Client: My target is a bacterial metal ABC transporter ATP-binding protein, and my starting design is a 63-residue minibinder.

Target: MSILTCAEVAFSYNGSVVVKGLDFNVEEGDYLCIVGENGSGKSTLVKGMLGLKSPSCGSISYGAGIAPHNIGYLPQQNELQRTFPASVEEVVLSGRLANKGFRPFYSAHDRQIVDETLQRLGISDFKSYGFGQLSGGQQQRVLLARALCTAPDTMRMLILDEPMSGLDPLIKQELYTLIKSINQQGVTIIVVTHDVQTAVTYASHILHLEQRQIFYGSAHDFQHTEAGRELIRDSCGGHCLVCGLGAQRG

Starting design: QKLSKQERIDIYIEFFREQNFDFVSEEDLEELRKELEKLSPELAFYLAWEFVEELQEEAEENN

The two are predicted to dock like this:
């Protein structure tokens, strides 16, 4: 069943179109990767999917029974967050405040959710640490925990914005495996990424943007398009023989 | 071991001041402090954490 539908969607900023021609359906249980260069409209689309920005044309709709409280969001981590003076526990607990109708205090239930989520992500030992004391990979697990705490039992969709940025390859692989395991439990995943090669490995579907929808379909079909082959080749730097479907001629 | 709400707010405001953004004045920081002081410690943290993302976006728009 469709969990999110974009019908001929465009977004504008101060009257200037940022991205247009968005026409696709996300099915429940999908693992969608949205790929494209900076300035292609990926972040604007994410805001639209979260209900934080209205489309200038077309419509975005959720499937039946889907509401903002069923959606987890992991924003792109930035350098300021890495050193923000907060404990791991404070960061993860704040995910309980992301729902509409904010509560001013945390319940025992909220704290239990945080403990269970930290355990699930293998970072319980860091609960009392300063967030800035952690490695980049540990910090990403903390931020993922924060996003998961939004709807621990009722999450239907998890949107992640560049979740692997700045991480070394081994840590990226561990996080992709973790996110895939969440997807395999029935959570619809939407990942925005520049890592096209890894995206085609994990994704069921690819949405390719360059200020408009260039492609939407299965990851398999994406790899057989001219644009898909070009993007995959570019992400490998042209030196990966494994993913070189258009093998060098000479 | 545990910091008061006021001590935490002081730490957040000093963190933002240390970033030295051209678009953030001392008046802006004092307004932020006043808003955080009206909130529970939990909400004050939440808004300070969310403000980090807003500052990043503003920095990108200005440069």
């Amino acid at each position: 069943m469709s969990i999110l539908t974009c019908a001929e969607v465009a977004f504008s900023y101060n009257g200037s179109v940022v991205v247009k021609g968005l026409d696709f359906n996300v099915e429940e249980g999908d693992y969608l990767c949205i790929v494209g260069e900076n300035g292609s409209g990926k972040s604007t689309l994410v805001k639209g999917m979260l209900g934080l920005k209205s489309p200038s044309c077309g419509s975005i709709s959720y499937g039946a029974g889907i509401a903002p409280h069923n959606i987890g969001y992991l924003p792109q981590q930035n350098e300021l967050q890495r050193t923000f003076p907060a404990s791991v526990e404070e960061v993860v607990l704040s995910g309980r405040l992301a729902n509409k109708g904010f509560r001013p205090f945390y319940s025992a239930h909220d704290r239990q959710i945080v403990d269970e989520t930290l355990q699930r992500l293998g970072i319980s030992d860091f609960k009392s640490y300063g967030f800035g004391q952690l490695s980049g990979g540990q910090q990403q697990r903390v931020l993922l925990a924060r996003a998961l705490c939004t709807a621990p039992d009722t999450m239907r969709m998890l949107i992640l914005d560049e979740p692997m940025s700045g991480l070394d390859p081994l840590i990226k692989q561990e996080l992709y495996t973790l996110i895939k395991s969440i997807n395999q439990q029935g959570v619809t995943i939407i990942v925005v990424t520049h890592d096209v090669q890894t995206a085609v490995t994990y994704a069921s579907h690819i949405l390719h943007l360059e200020q408009r929808q260039i492609f939407y379909g299965s990851a398999h079909d994406f790899q057989h398009t001219e644009a898909g082959r070009e993007l995959i080749r570019d992400s490998c730097g042209g030196h990966c023989l494994v993913c070189g479907l258009g093998a060098q001629r000479g | 071991q545990k910091l008061s709400k006021q001590e935490r707010i002081d730490i957040y405001i000093e963190f933002f001041r240390e970033q030295n953004f051209d678009f953030v004045s001392e008046e802006d920081l004092e307004e932020l402090r006043k808003e955080l002081e009206k909130l529970s410690p939990e909400l004050a943290f939440y808004l300070a954490w969310e403000f980090v993302e807003e500052l990043q976006e503003e920095a990108e728009e200005n440069n």

How does the design sit on the target?

Consultant: Every structure and binding effect here is computed, not measured. The binder's third helix lays Phe45, Tyr46 and Trp49 across a largely nonpolar target surface that includes Phe84, Val91 and Leu97. Its first helix covers target Leu80, Phe84 and Pro85, while binder Ser40, in a loop, meets target Pro104. Each mutant is compared with the reference, meaning the best design so far.

Client: Is the Trp49 to Leu mutant a stronger binder than the starting design?

Consultant: No, it is predicted to be far weaker. Trp49 reaches from the third helix to target Gln81, Phe84, Val91, Phe131 and Leu143, whereas leucine reaches only Phe84. Binder Tyr46 also loses target Ala98. Leucine is hydrophobic too, but probably too small to fill this pocket.

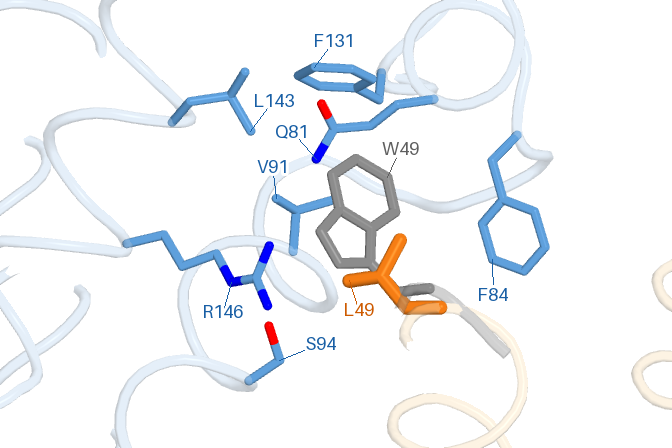
Trp49 to Leu, with the old side chain gray, the new one orange and target residues blue, including Phe84, Val91, Phe131 and Leu143. Here and below, any dashes link polar atoms that lie close in one sampled model; the text counts only contacts that most of the models share.

Client: If Val52 goes to Ile, would you call the result stronger or weaker?

Consultant: Neither; predicted binding is comparable. From the third helix, both side chains touch target Leu80, Gln81 and Phe84, so the extra carbon finds no new partner. Valine stays.

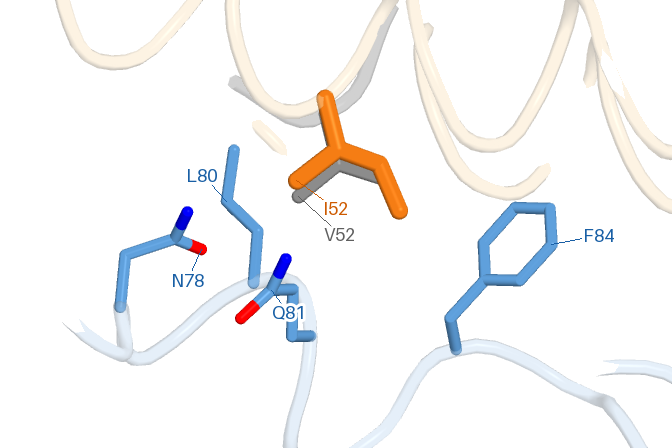
Val52 to Ile, beside target Leu80, Gln81 and Phe84.

Client: How should Glu58 to Ile rank against the reference?

Consultant: Level with it in predicted binding. Neither residue has a lasting target contact from this spot late in the third helix, which may be why losing the charge matters little.

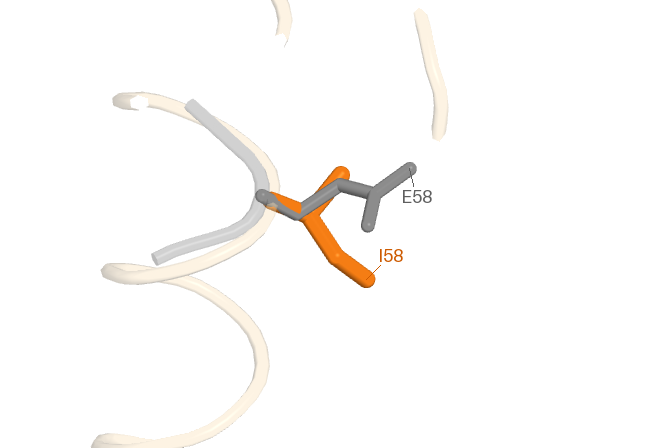
Glu58 to Ile, with no target residue near enough to draw.

Client: Is Leu55 to Met going to bind worse?

Consultant: No, about equally, as modelled. Leu55, on the third helix, rests against target Leu80, which methionine only grazes. Binder Glu53 gains a hydrogen bond to target Gln81, perhaps offsetting the looser fit.

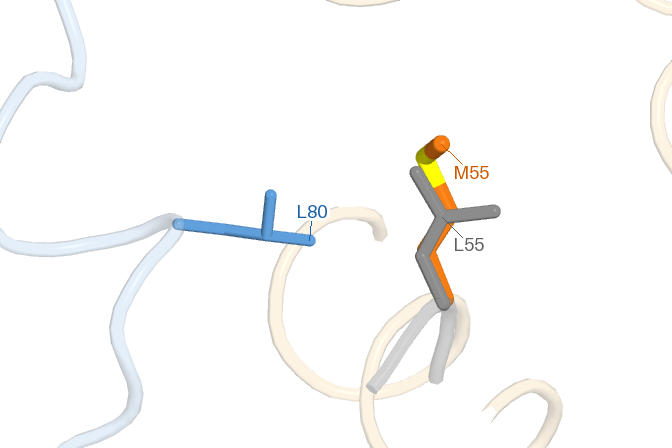
Leu55 to Met, next to target Leu80.

Client: Is Gln56 to Ser stronger than the reference?

Consultant: No, the prediction is equivalent. Serine keeps this third-helix position against target Asn78 and adds a hydrogen bond to it, while binder Glu53 gains one to target Gln81. Such bonds compete with water, so they may bring little net gain.

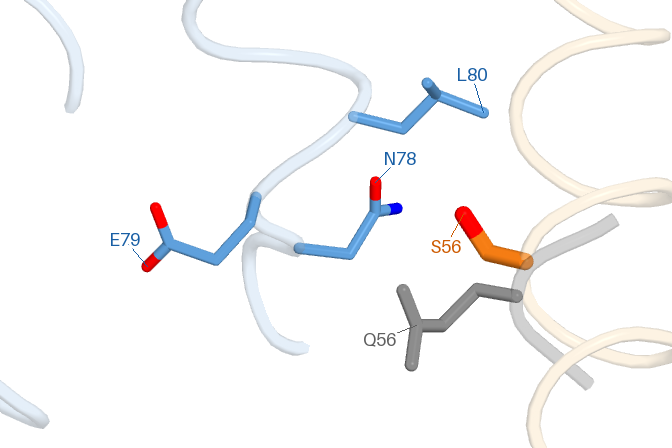
Gln56 to Ser, near target Asn78, Glu79 and Leu80.

Client: With Phe45 to Tyr, would you expect stronger or weaker binding?

Consultant: Much weaker, by the prediction. Phe45, on the third helix, nestles among target Phe84, Ala86, Glu90, Val91 and Ser94. The mutant cannot be placed reliably on the target, so its contacts are unknown. One possibility is that the added hydroxyl lacks room or a hydrogen-bond partner.

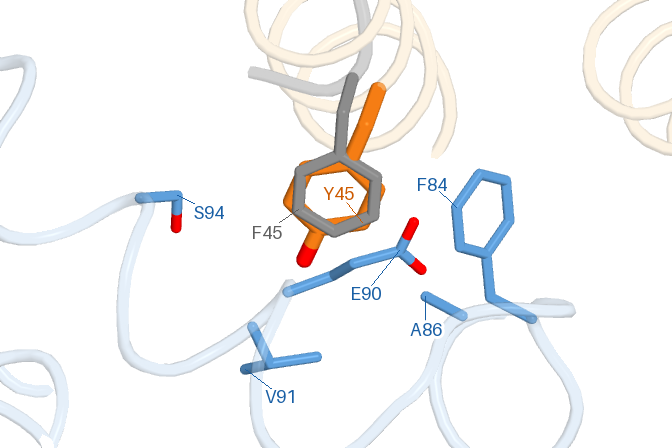
Phe45 to Tyr, with target Phe84, Ala86, Glu90, Val91 and Ser94.

Client: Where does Leu43 to Ala rank?

Consultant: Level with the reference in computed binding. Leu43, early in the third helix, touches target Leu97, Phe102 and Pro104, and alanine retains only Phe102. The contacts don't explain why that loss is tolerated. The starting design remains the reference.

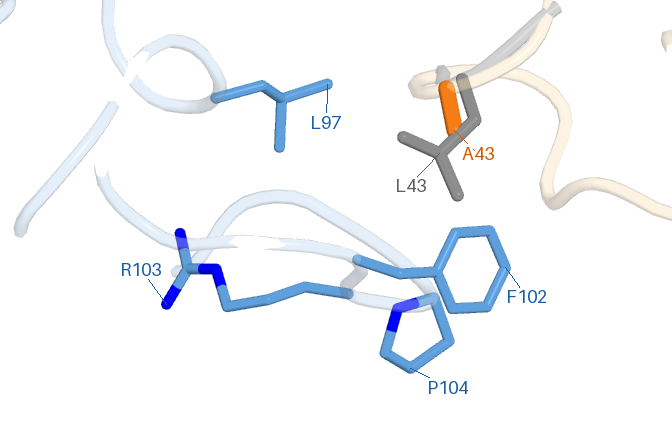
Leu43 to Ala, facing target Leu97, Phe102 and Pro104.

Client: Will Val52 to Ala bind the target worse?

Consultant: No, it is predicted to bind better, and becomes the reference. Alanine keeps target Leu80 and Phe84 but gives up Gln81, which now forms a hydrogen bond with the backbone of binder Trp49. Binder Tyr46 loses target Ser94 and Ala98. Since isoleucine is neutral here, bulk seems tolerated, but a small side chain may leave Gln81 room to approach the helix.

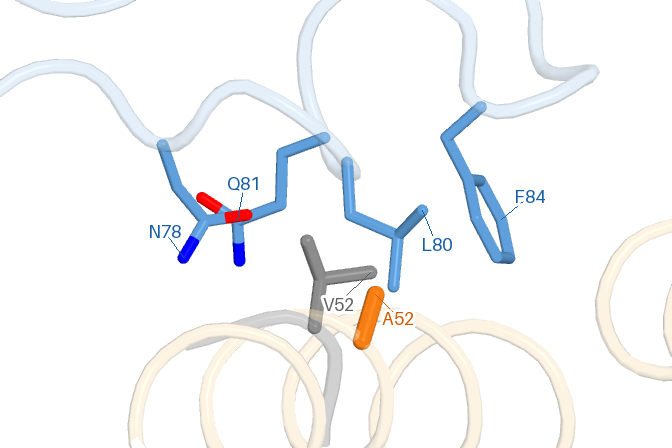
Val52 to Ala, beside target Leu80, Gln81 and Phe84.

Client: Is Glu42 to Pro stronger than this new reference?

Consultant: Yes, it is predicted to be stronger, and Pro42 is carried forward with Ala52. Glutamate lies against target Phe105 and Tyr106; proline keeps both and adds Pro104. Binder Ser40 also picks up target Phe105, and binder Leu43 picks up target Leu97. Proline often suits a helix's first turn, and here it may steady the third helix while offering the target loop a nonpolar ring.

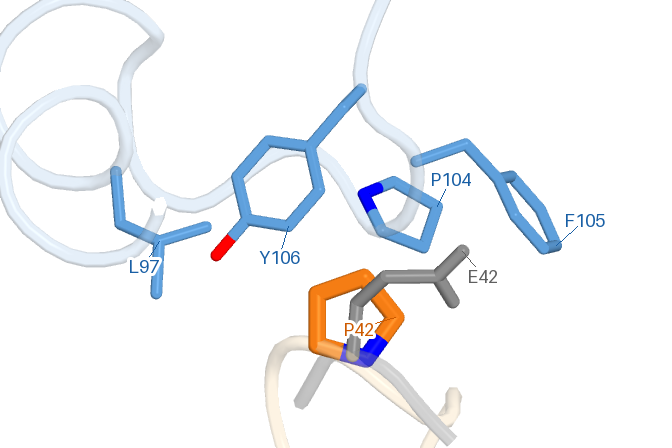
Glu42 to Pro, by target Pro104, Phe105 and Tyr106.

Client: If Pro42 then goes to Trp, is the result stronger or weaker?

Consultant: Far weaker, as computed. Tryptophan keeps target Tyr106 and reaches Leu97, but loses Pro104 and Phe105. Binder Ser40 parts from target Phe105, and binder Leu43 from target Pro104. The bulky ring probably spoils the close fit against that loop.

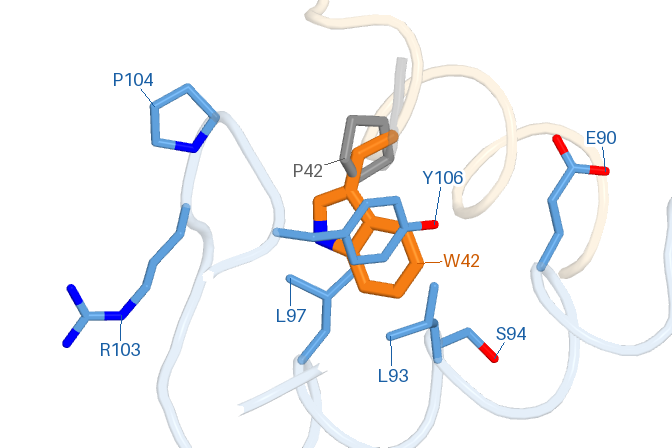
Pro42 to Trp, with target residues including Leu97, Pro104 and Tyr106.

Client: How does Phe15 to Met rank against the reference?

Consultant: Far below it in predicted binding. From the first helix, Phe15 spans target Leu80, Thr83, Phe84 and Pro85, while methionine holds only Phe84. Binder Phe16 loses target Phe84 too, and new contacts from binder Tyr12, Tyr46 and Trp49 don't compensate. A broad, rigid ring seems to cover this patch better than a flexible chain.

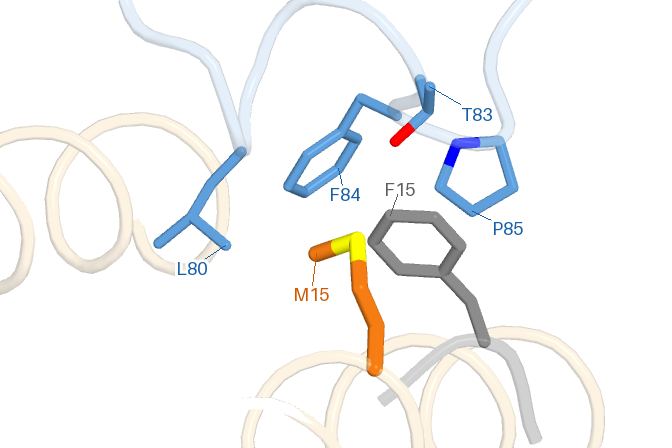
Phe15 to Met, against target Leu80, Thr83, Phe84 and Pro85.

Client: Is Arg8 to Lys going to bind worse?

Consultant: No, it is expected to bind about equally. In the reference, Arg8 on the first helix forms a salt bridge with target Glu90, and lysine preserves it. Either positive side chain apparently serves, and arginine stays.

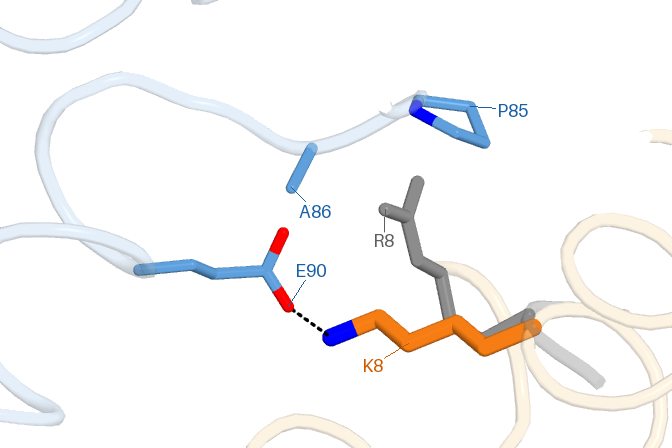
Arg8 to Lys, near target Pro85, Ala86 and Glu90.

Client: Does Tyr12 to Lys give a stronger binder?

Consultant: No, a much weaker one in the prediction. Both residues touch target Phe84 from the first helix, so the contacts alone don't explain it. Plausibly, a charged, flexible chain is a poor replacement for an aromatic ring beside that nonpolar residue.

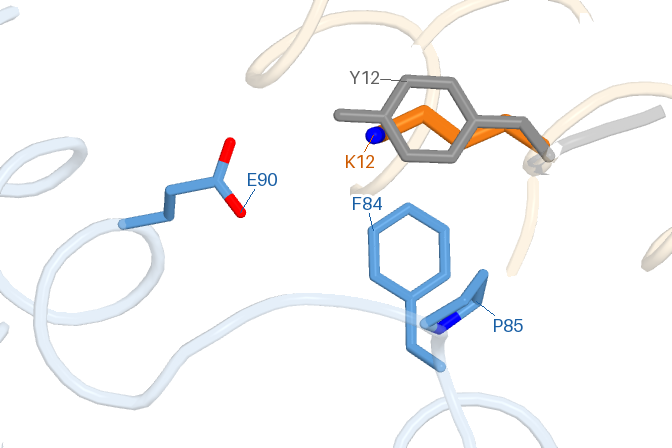
Tyr12 to Lys, near target Phe84, Pro85 and Glu90.

Client: Would you call Glu53 to Ser stronger or weaker?

Consultant: Neither; modelled binding is comparable. In the current reference, Glu53 on the third helix leans on target Asn78, whereas serine gives a backbone hydrogen bond with that residue. The long acidic side chain appears dispensable, though the substitution isn't kept.

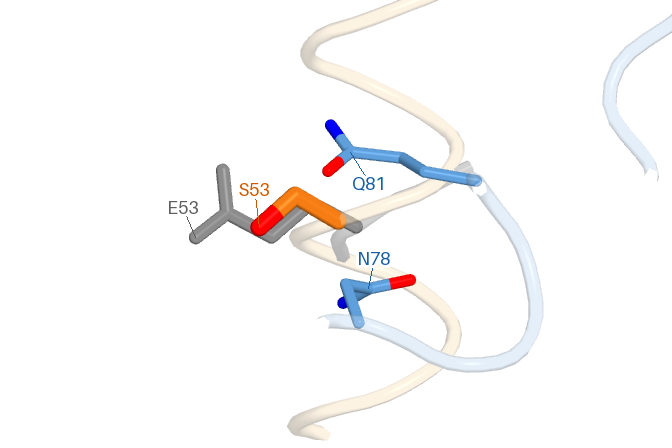
Glu53 to Ser, with target Asn78 and Gln81.

Client: Where should Phe21 to Leu be ranked?

Consultant: Below the reference in predicted binding. Phe21, in the loop after the first helix, sits against target Leu80, which leucine hardly brushes. The shorter side chain probably lacks the reach to cover it.

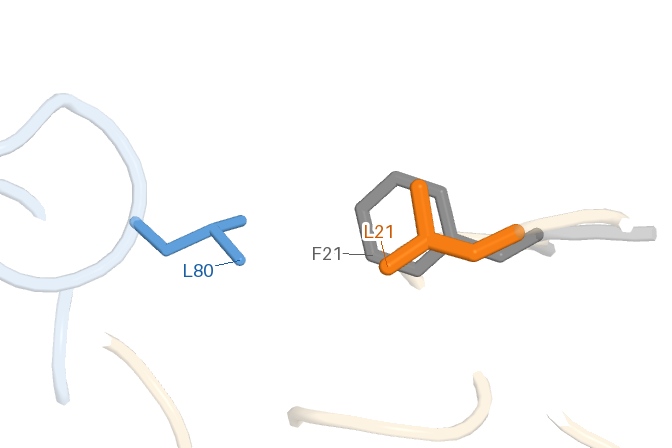
Phe21 to Leu, next to target Leu80.

Client: Will Ala48 to Leu bind worse?

Consultant: Yes, it is predicted to bind far worse. Both residues meet target Phe84 from the third helix, but in the mutant binder Ser40 loses target Phe105, and binder Leu43 loses target Leu97 and Pro104. Losses so far from the substitution suggest that extra bulk shifts the helix on the target.

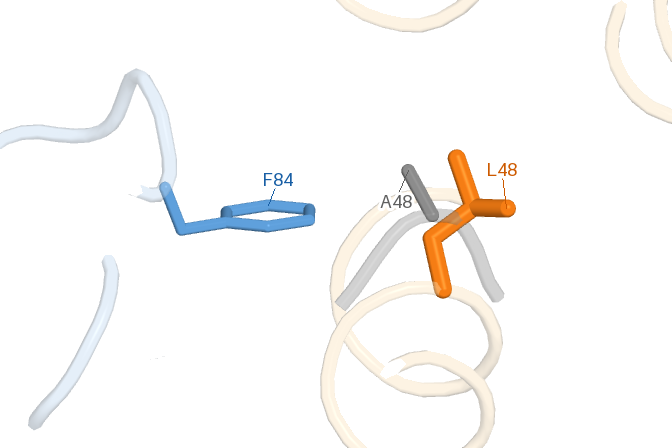
Ala48 to Leu, beside target Phe84.

Client: Is Ser40 to Ile stronger than the reference?

Consultant: No, far weaker, as modelled. In the loop before the third helix, both residues touch target Pro104 and Phe105, but only serine forms a hydrogen bond to the Pro104 backbone. Isoleucine has no hydroxyl, and losing that bond is a likely cause. Serine may also help cap the helix.

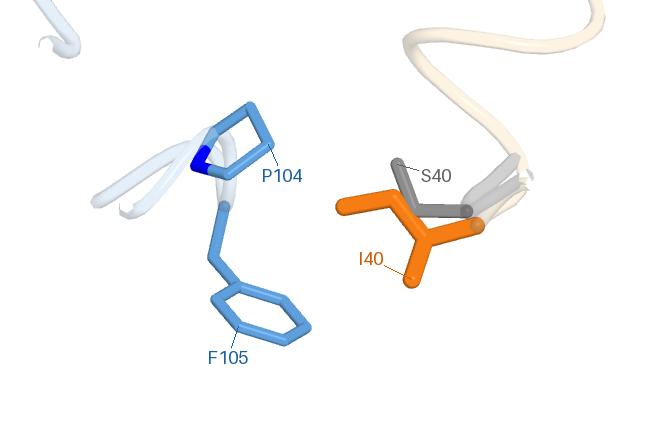
Ser40 to Ile, by target Pro104 and Phe105.

Client: Which design comes out best overall?

Consultant: The one carrying Val52 to Ala and Glu42 to Pro. It is predicted to bind far better than the starting design, with a confidently modelled interface.

Final design: QKLSKQERIDIYIEFFREQNFDFVSEEDLEELRKELEKLSPPLAFYLAWEFAEELQEEAEENN

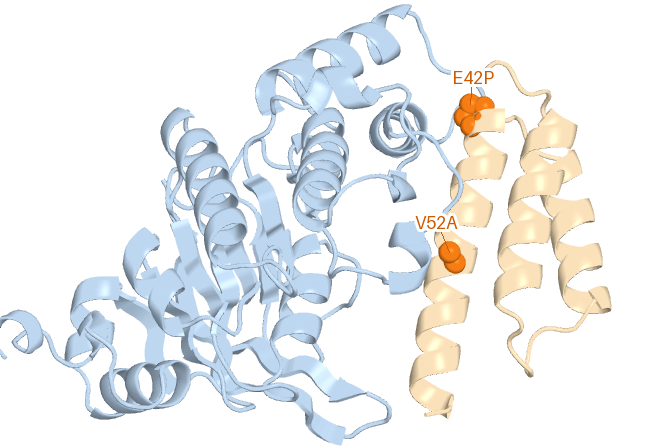
The final complex, with the target pale blue, the binder pale orange, and the substituted Pro42 and Ala52 side chains as orange spheres.

Client: So what does this target want from a binder?

Consultant: The predictions favor aromatic side chains around target Leu80 and Phe84: binder Tyr12, Phe15 and Phe21, along with Phe45 and Trp49, which also reach target Val91. Beside those rings they favor small residues, with alanine at binder positions 48 and 52. Against the target loop from Pro104 to Tyr106, they favor a hydrogen-bonding serine at binder position 40 and a compact proline at 42.

They argue against replacing those aromatic rings with aliphatic or charged chains, adding a hydroxyl to binder Phe45, putting bulky residues at binder positions 42 or 48, or giving up the Ser40 hydrogen bond. Binder positions 8, 43, 53, 55, 56 and 58 look more forgiving, though each has only one substitution to judge by, and the one at position 8 keeps a positive charge facing target Glu90.